Target, a MarR family DNA-binding transcriptional regulator from Thermomonosporaceae: MHEDADVTGADAKHALGRQLNFAAKSARGYLEQHLAAAGASFAVWTALFALKTKGPLIQRELAGLLNVEGPTLTRHLARMEAEGLVERHRTSADRRAALVRLTDTGEAMYARLSGIVAASGDIVLKGFTPGETEEFLRYLTRVIQNIGVATPHTGLRRRTVVSHTGGVRPRAAPVSDTAATTGRTRRA

Starting design, a minibinder of 92 residues: SVVFADFVAEFLRIEAALKADPSLSDAERRAKLYALYFFAFMLFLLLGGGGDGDDDDPTDFDDLPPEQKARRDEKNTQKMINLIRIFADHLQ

The binder's second helix lies across a largely hydrophobic site that includes target L31, F42, V124, L125, F136, L137 and L140. Its third helix covers target F49 and L65, with polar contacts around them, and its first helix rests against target I144. All structures and binding outcomes here come from prediction, and none has been measured.

Every mutation is in the binder. Each candidate is built on and compared with the baseline, the best design so far, which at first is the starting design.

In what direction, if any, would Y to F at position 34, E to S at position 74 and Q to E at position 78 move binding? Downward, by prediction. On the second helix, F34 still meets target T133 without the hydroxyl. On the third, E78 only grazes target N67, where glutamine packs, and position 74 has no lasting contact either way. The binder also shifts and loses packing on target L125 and F136. No single mutation can be blamed.

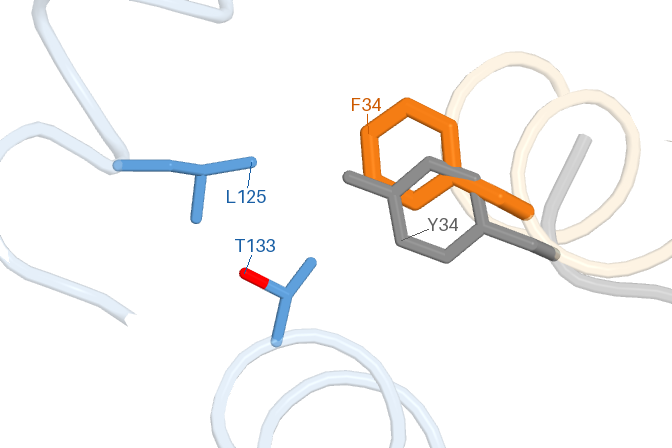
Y to F at position 34 beside target L125 and T133, with the old side chain gray, the new one orange and target residues blue. The close-ups each come from a single predicted structure, whose polar contacts are dashed; only those that persist from model to model count as bonds in the text.

What does D to Y at position 60 do to the binder's affinity? Nothing meaningful; predicted affinity holds steady, and the baseline stays. The loop aspartate has no regular partner on the target, and the tyrosine only brushes target R28, probably too lightly to matter.

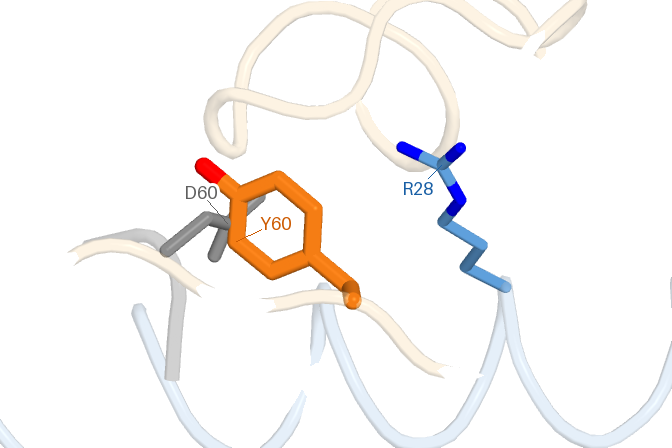
D to Y at position 60 near target R28, with the old binder laid onto the new pose.

Does F to I at position 44 strengthen binding? No, computed binding stays about the same, so the candidate is set aside. The phenylalanine on the second helix lies against target I144, while the smaller isoleucine, in a shifted pose, holds no contact. The ring appears dispensable here.

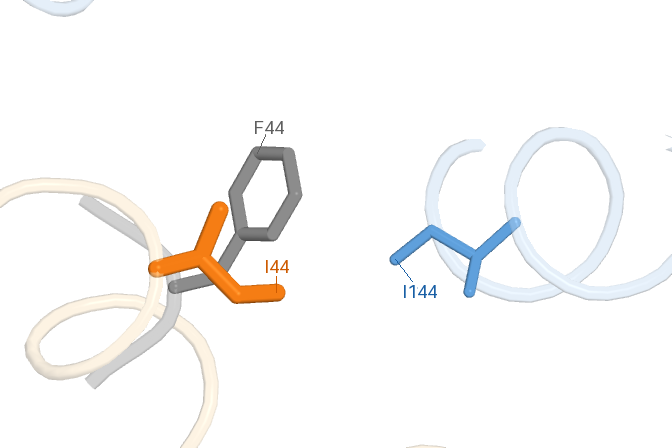
F to I at position 44, with target I144.

Are L to K at position 46, L to M at position 47 and E to A at position 67 likely to strengthen binding? No, they are predicted to weaken it. In the baseline, both second-helix leucines cover target F42, and L46 also meets target L31. K46 keeps F42 and forms a salt bridge with target E32 but gives up L31, while M47 hardly reaches F42. Position 67 stays out of contact. The new charge pair may not repay the lost hydrophobic packing.

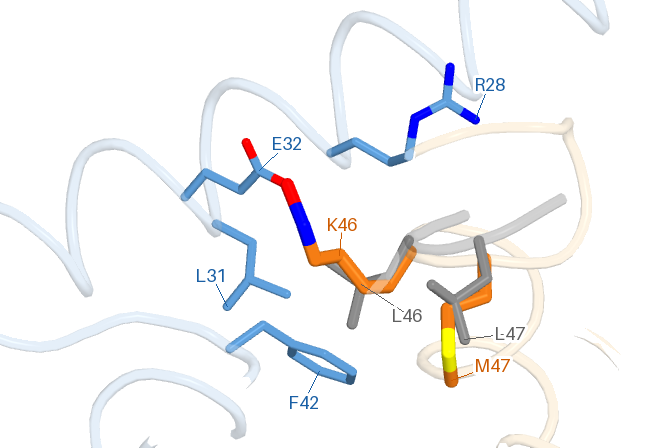
L to K at position 46 and L to M at position 47, with target R28, L31, E32 and F42.

Does the candidate with S to H at position 1, P to D at position 58 and E to D at position 67 gain or lose affinity? Neither; modelled affinity is essentially unchanged, and the baseline stands. The terminal histidine finds target T154, where serine has no partner, and binder D56 settles against target T72. Positions 58 and 67 remain unengaged. These peripheral additions seem to be worth little.

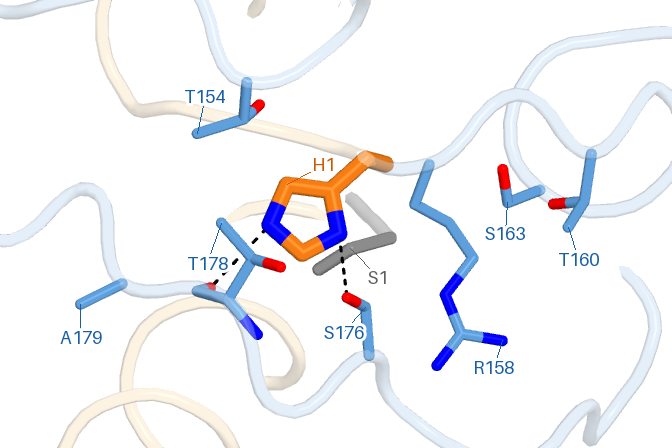
S to H at position 1, with target T154, R158, T160, S163, S176, T178 and A179.

Do M to D at position 42, T to E at position 59 and K to S at position 75 bring about stronger binding than the baseline's? No, predicted binding weakens. On the third helix, S75 turns a faint touch on target N67 into hydrogen bonds, while loop position 59 stays free. On the second helix, D42 meets target V117, where methionine skims target L31. The pose moves, gaining some contacts but losing those of binder F4, F38 and F41 with target I144, G121 and F136, respectively. A carboxylate in hydrophobic surroundings may be costly, though it is not tested alone.

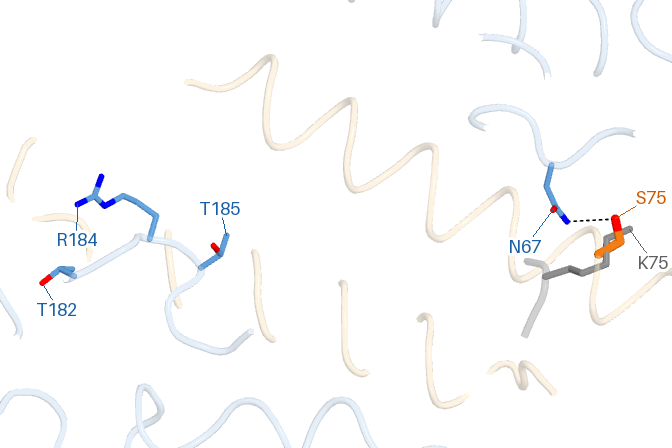
K to S at position 75, with target N67, T182, R184 and T185.

Which way, if any, would F to M at position 4, F to I at position 39 and N to L at position 82 move binding? Sharply downward, in the prediction. Each helix gives something up: position 4 loses target I144, and position 39 loses target W45 and F49. Binder N82 hydrogen-bonds to the backbone of target G64 and L65, which a leucine side chain cannot do, and L82 only grazes them. Any of these losses could contribute.

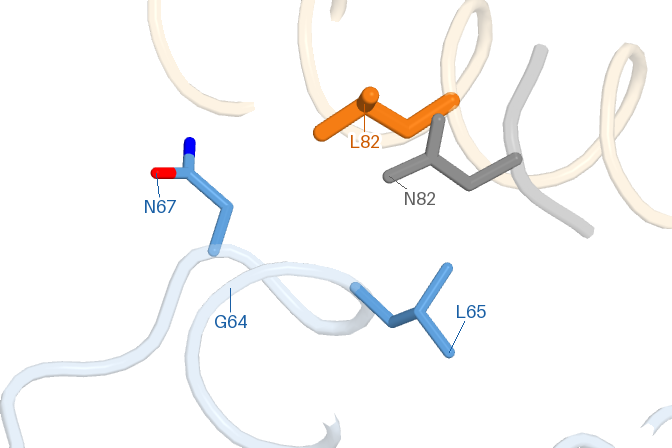
N to L at position 82, with target G64, L65 and N67.

What do G to W at position 51, D to Y at position 60 and I to W at position 86 do to affinity? They lower predicted affinity greatly. The candidate cannot be placed reliably on the target, so its contacts are unknown. In the baseline, loop residue G51 brushes target R28, and third-helix I86 nestles among target F49, A50, T53 and L65. Since Y60 alone is neutral, suspicion falls on the tryptophans, which might crowd that pocket or restrict the loop.

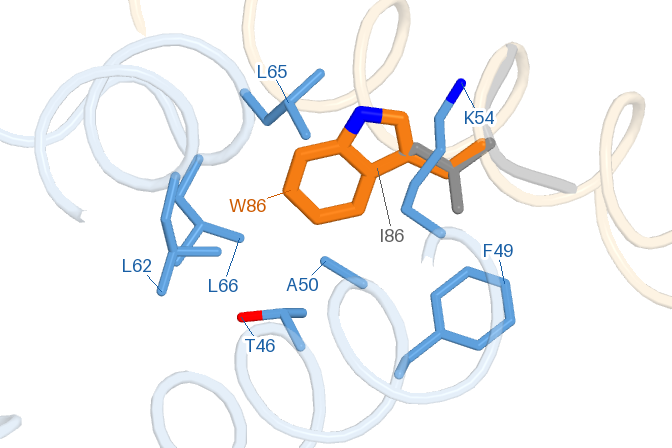
I to W at position 86, laid onto the baseline's pose, with target T46, F49, A50, K54, L62, L65 and L66.

Do F to H at position 11, Y to L at position 34 and M to T at position 42 strengthen binding? No, it is expected to stay about the same, and none is kept. Position 11 remains at the fringe of target T141, position 34 moves from target T133 to E134, and position 42 swaps a slight touch on target L31 for packing on W45. Gains and losses elsewhere may cancel out.

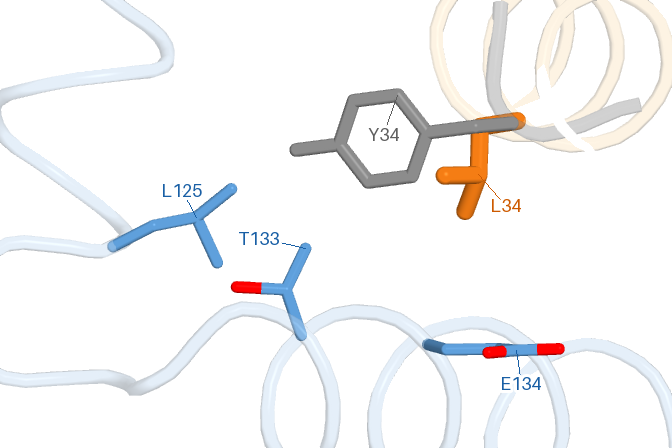
Y to L at position 34, with target L125, T133 and E134.

Is F to I at position 41 likely to strengthen binding? Yes, the predicted gain is large, and this candidate becomes the baseline. In the middle of the second helix, phenylalanine contacts target V124, F136, L137 and L140, whereas isoleucine contacts L125, T133 and L137. The binder resettles, bringing its A40 onto target L137 and its M42 onto target G121. A smaller side chain that is still hydrophobic plausibly lets the whole helix seat better.

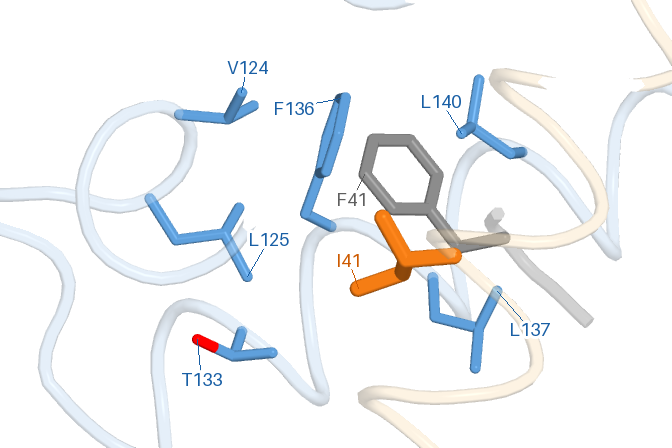
F to I at position 41, with target V124, L125, T133, F136, L137 and L140.

Does the candidate with D to L at position 73 gain or lose affinity? It gains predicted affinity and takes over as the baseline. Neither residue at this third-helix position holds on to the target, so direct contact does not explain the result. The effect may be indirect: as the pose shifts, binder loop residue D52 forms a salt bridge with target K25, and binder D56 meets target V68 and hydrogen-bonds to the backbone of target E69.

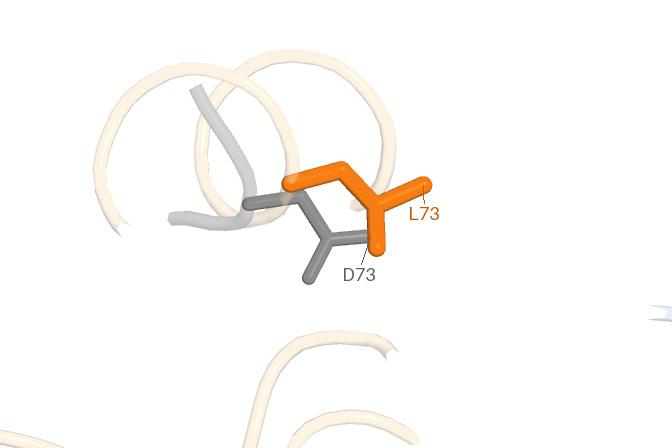
D to L at position 73, with no target residue near enough to draw.

Does F to I at position 4 bring about stronger binding than the baseline's? No; computed binding roughly matches it, and the mutation is dropped. Both side chains rest on target I144, which binder V8 now meets too. This first-helix contact does not appear to need an aromatic ring.

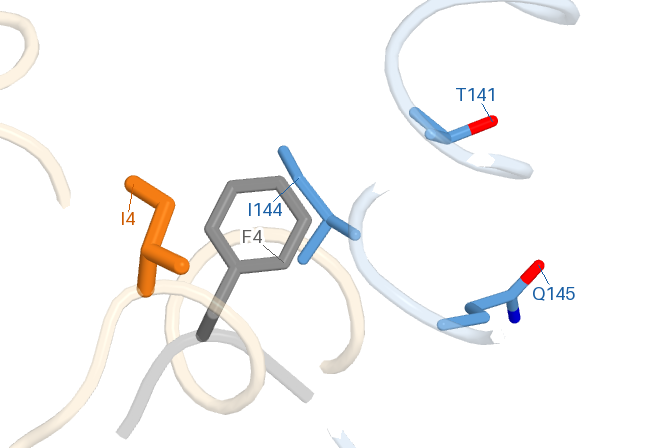
F to I at position 4, with target T141, I144 and Q145.

In what direction, if any, would F to P at position 4, F to K at position 38 and F to I at position 44 move binding? Upward, by prediction, and all three enter the baseline. P4 retains only a light touch on target I144, while binder V8 moves onto it. K38 loses target G121 but keeps L125, presumably through the hydrocarbon part of its side chain. I44 covers target L140 and I144, as F44 does by this stage. A better overall seating is plausible, but the credit cannot be divided.

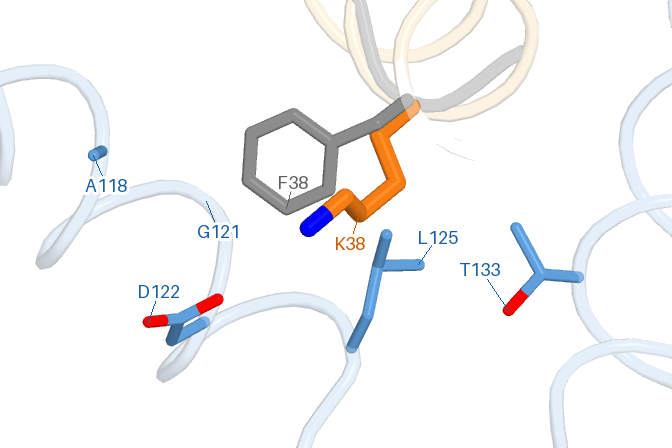
F to K at position 38, with target A118, G121, D122, L125 and T133.

What does S to A at position 1 do to affinity? Nothing of note in the prediction, so serine stays. It only skims target L156 and R158, and alanine makes no lasting contact, which suggests that this end of the binder contributes little.

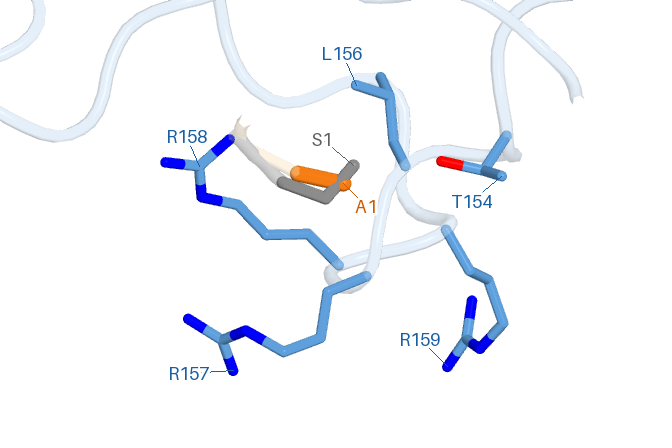
S to A at position 1, with target T154, L156, R157, R158 and R159.

Do L to I at position 46, L to I at position 47 and K to R at position 69 strengthen binding? No, modelled binding is about level, and the baseline holds. I46 keeps target R28, L31 and F42 and adds A27, I47 keeps target F42, and position 69 remains unengaged. A backbone hydrogen bond to target R28 passes from binder L45 to I46, and binder D52 loses its salt bridge to target K25. The patch seems to accept either aliphatic shape.

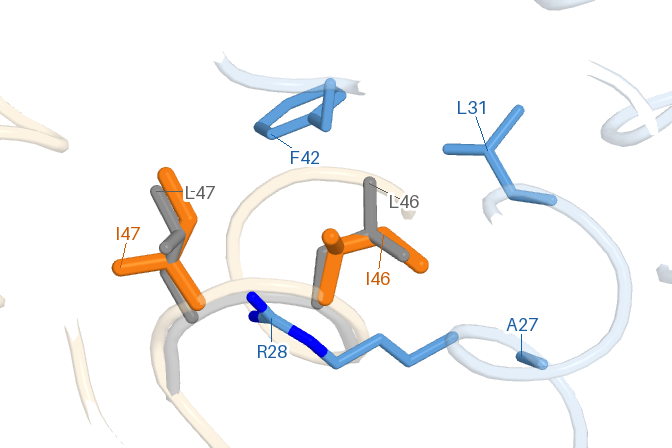
L to I at positions 46 and 47, with target A27, R28, L31 and F42.

Are S to Y at position 1, E to Y at position 15 and L to W at position 46 likely to strengthen binding? No, they are predicted to be neutral and are not carried forward. Y1 trades faint contacts for packing on target R157, and W46 adds target V117 to the leucine's partners. On the first helix, Y15 gives up a salt bridge with target R138 but also removes a like charge near target E134. Binder D52 loses its bridge to target R28. These changes may offset one another.

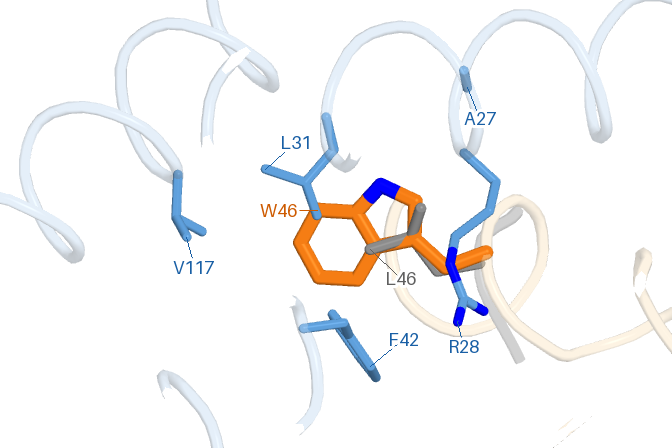
L to W at position 46, with target A27, R28, L31, F42 and V117.

Does the candidate with I to K at position 41 gain or lose affinity? It loses a great deal of predicted affinity, and no dependable pose emerges. In the baseline, the isoleucine sits among target L125, T133, F136 and L137. Lysine would probably bury a charge there with nothing to balance it.

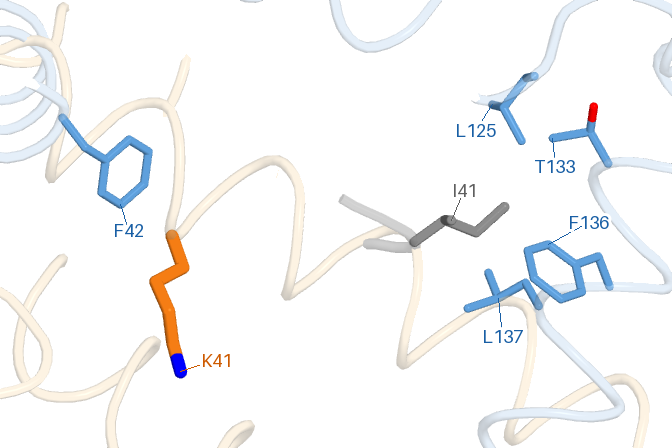
I to K at position 41, laid onto the baseline's pose, with target F42, L125, T133, F136 and L137.

The best design overall carries F to P at position 4, F to K at position 38, F to I at positions 41 and 44, and D to L at position 73. It is predicted to bind far better than the start, with a confidently modelled interface.

Its sequence: SVVPADFVAEFLRIEAALKADPSLSDAERRAKLYALYKFAIMLILLLGGGGDGDDDDPTDFDDLPPEQKARRLEKNTQKMINLIRIFADHLQ

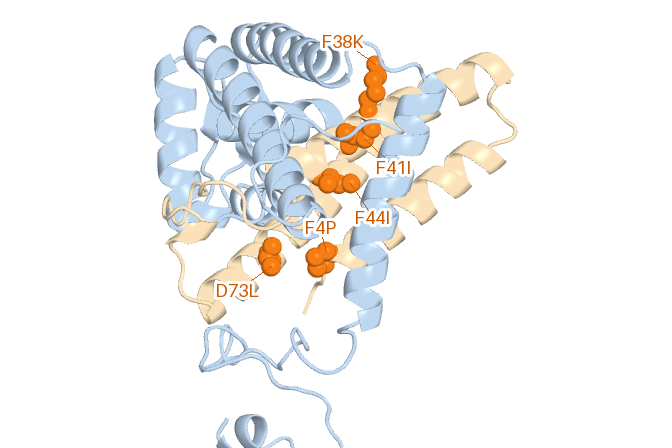
The whole final complex, with the target pale blue, the binder pale orange and the side chains that differ from the start as orange spheres.

Against this target, the predictions favor a hydrophobic second helix that fits without excess bulk. The clearest preference is at binder position 41, where isoleucine does far better than phenylalanine or lysine against target L125, T133, F136 and L137. Isoleucine suffices at position 44, facing target L140 and I144. Positions 46 and 47 suit nonpolar side chains over target F42, with some freedom of size at 46. Binder positions 4 and 38 need not be aromatic.

Around that core, the predictions favor keeping binder F39 against target W45, N82 bonded to the backbone of target G64 and L65, and I86 against target F49, A50 and T53, although the evidence for each comes from combined mutations. Acidic binder residues complete the modelled rim, with D52 pairing with target K25 and R28, and D89 with target K54. Extra touches from the binder's N terminus bring no evident benefit. The choices to avoid are lysine at position 41 and, less certainly, charge at 42 or 46, tryptophan at 51 or 86, and a side chain at 82 that cannot form hydrogen bonds.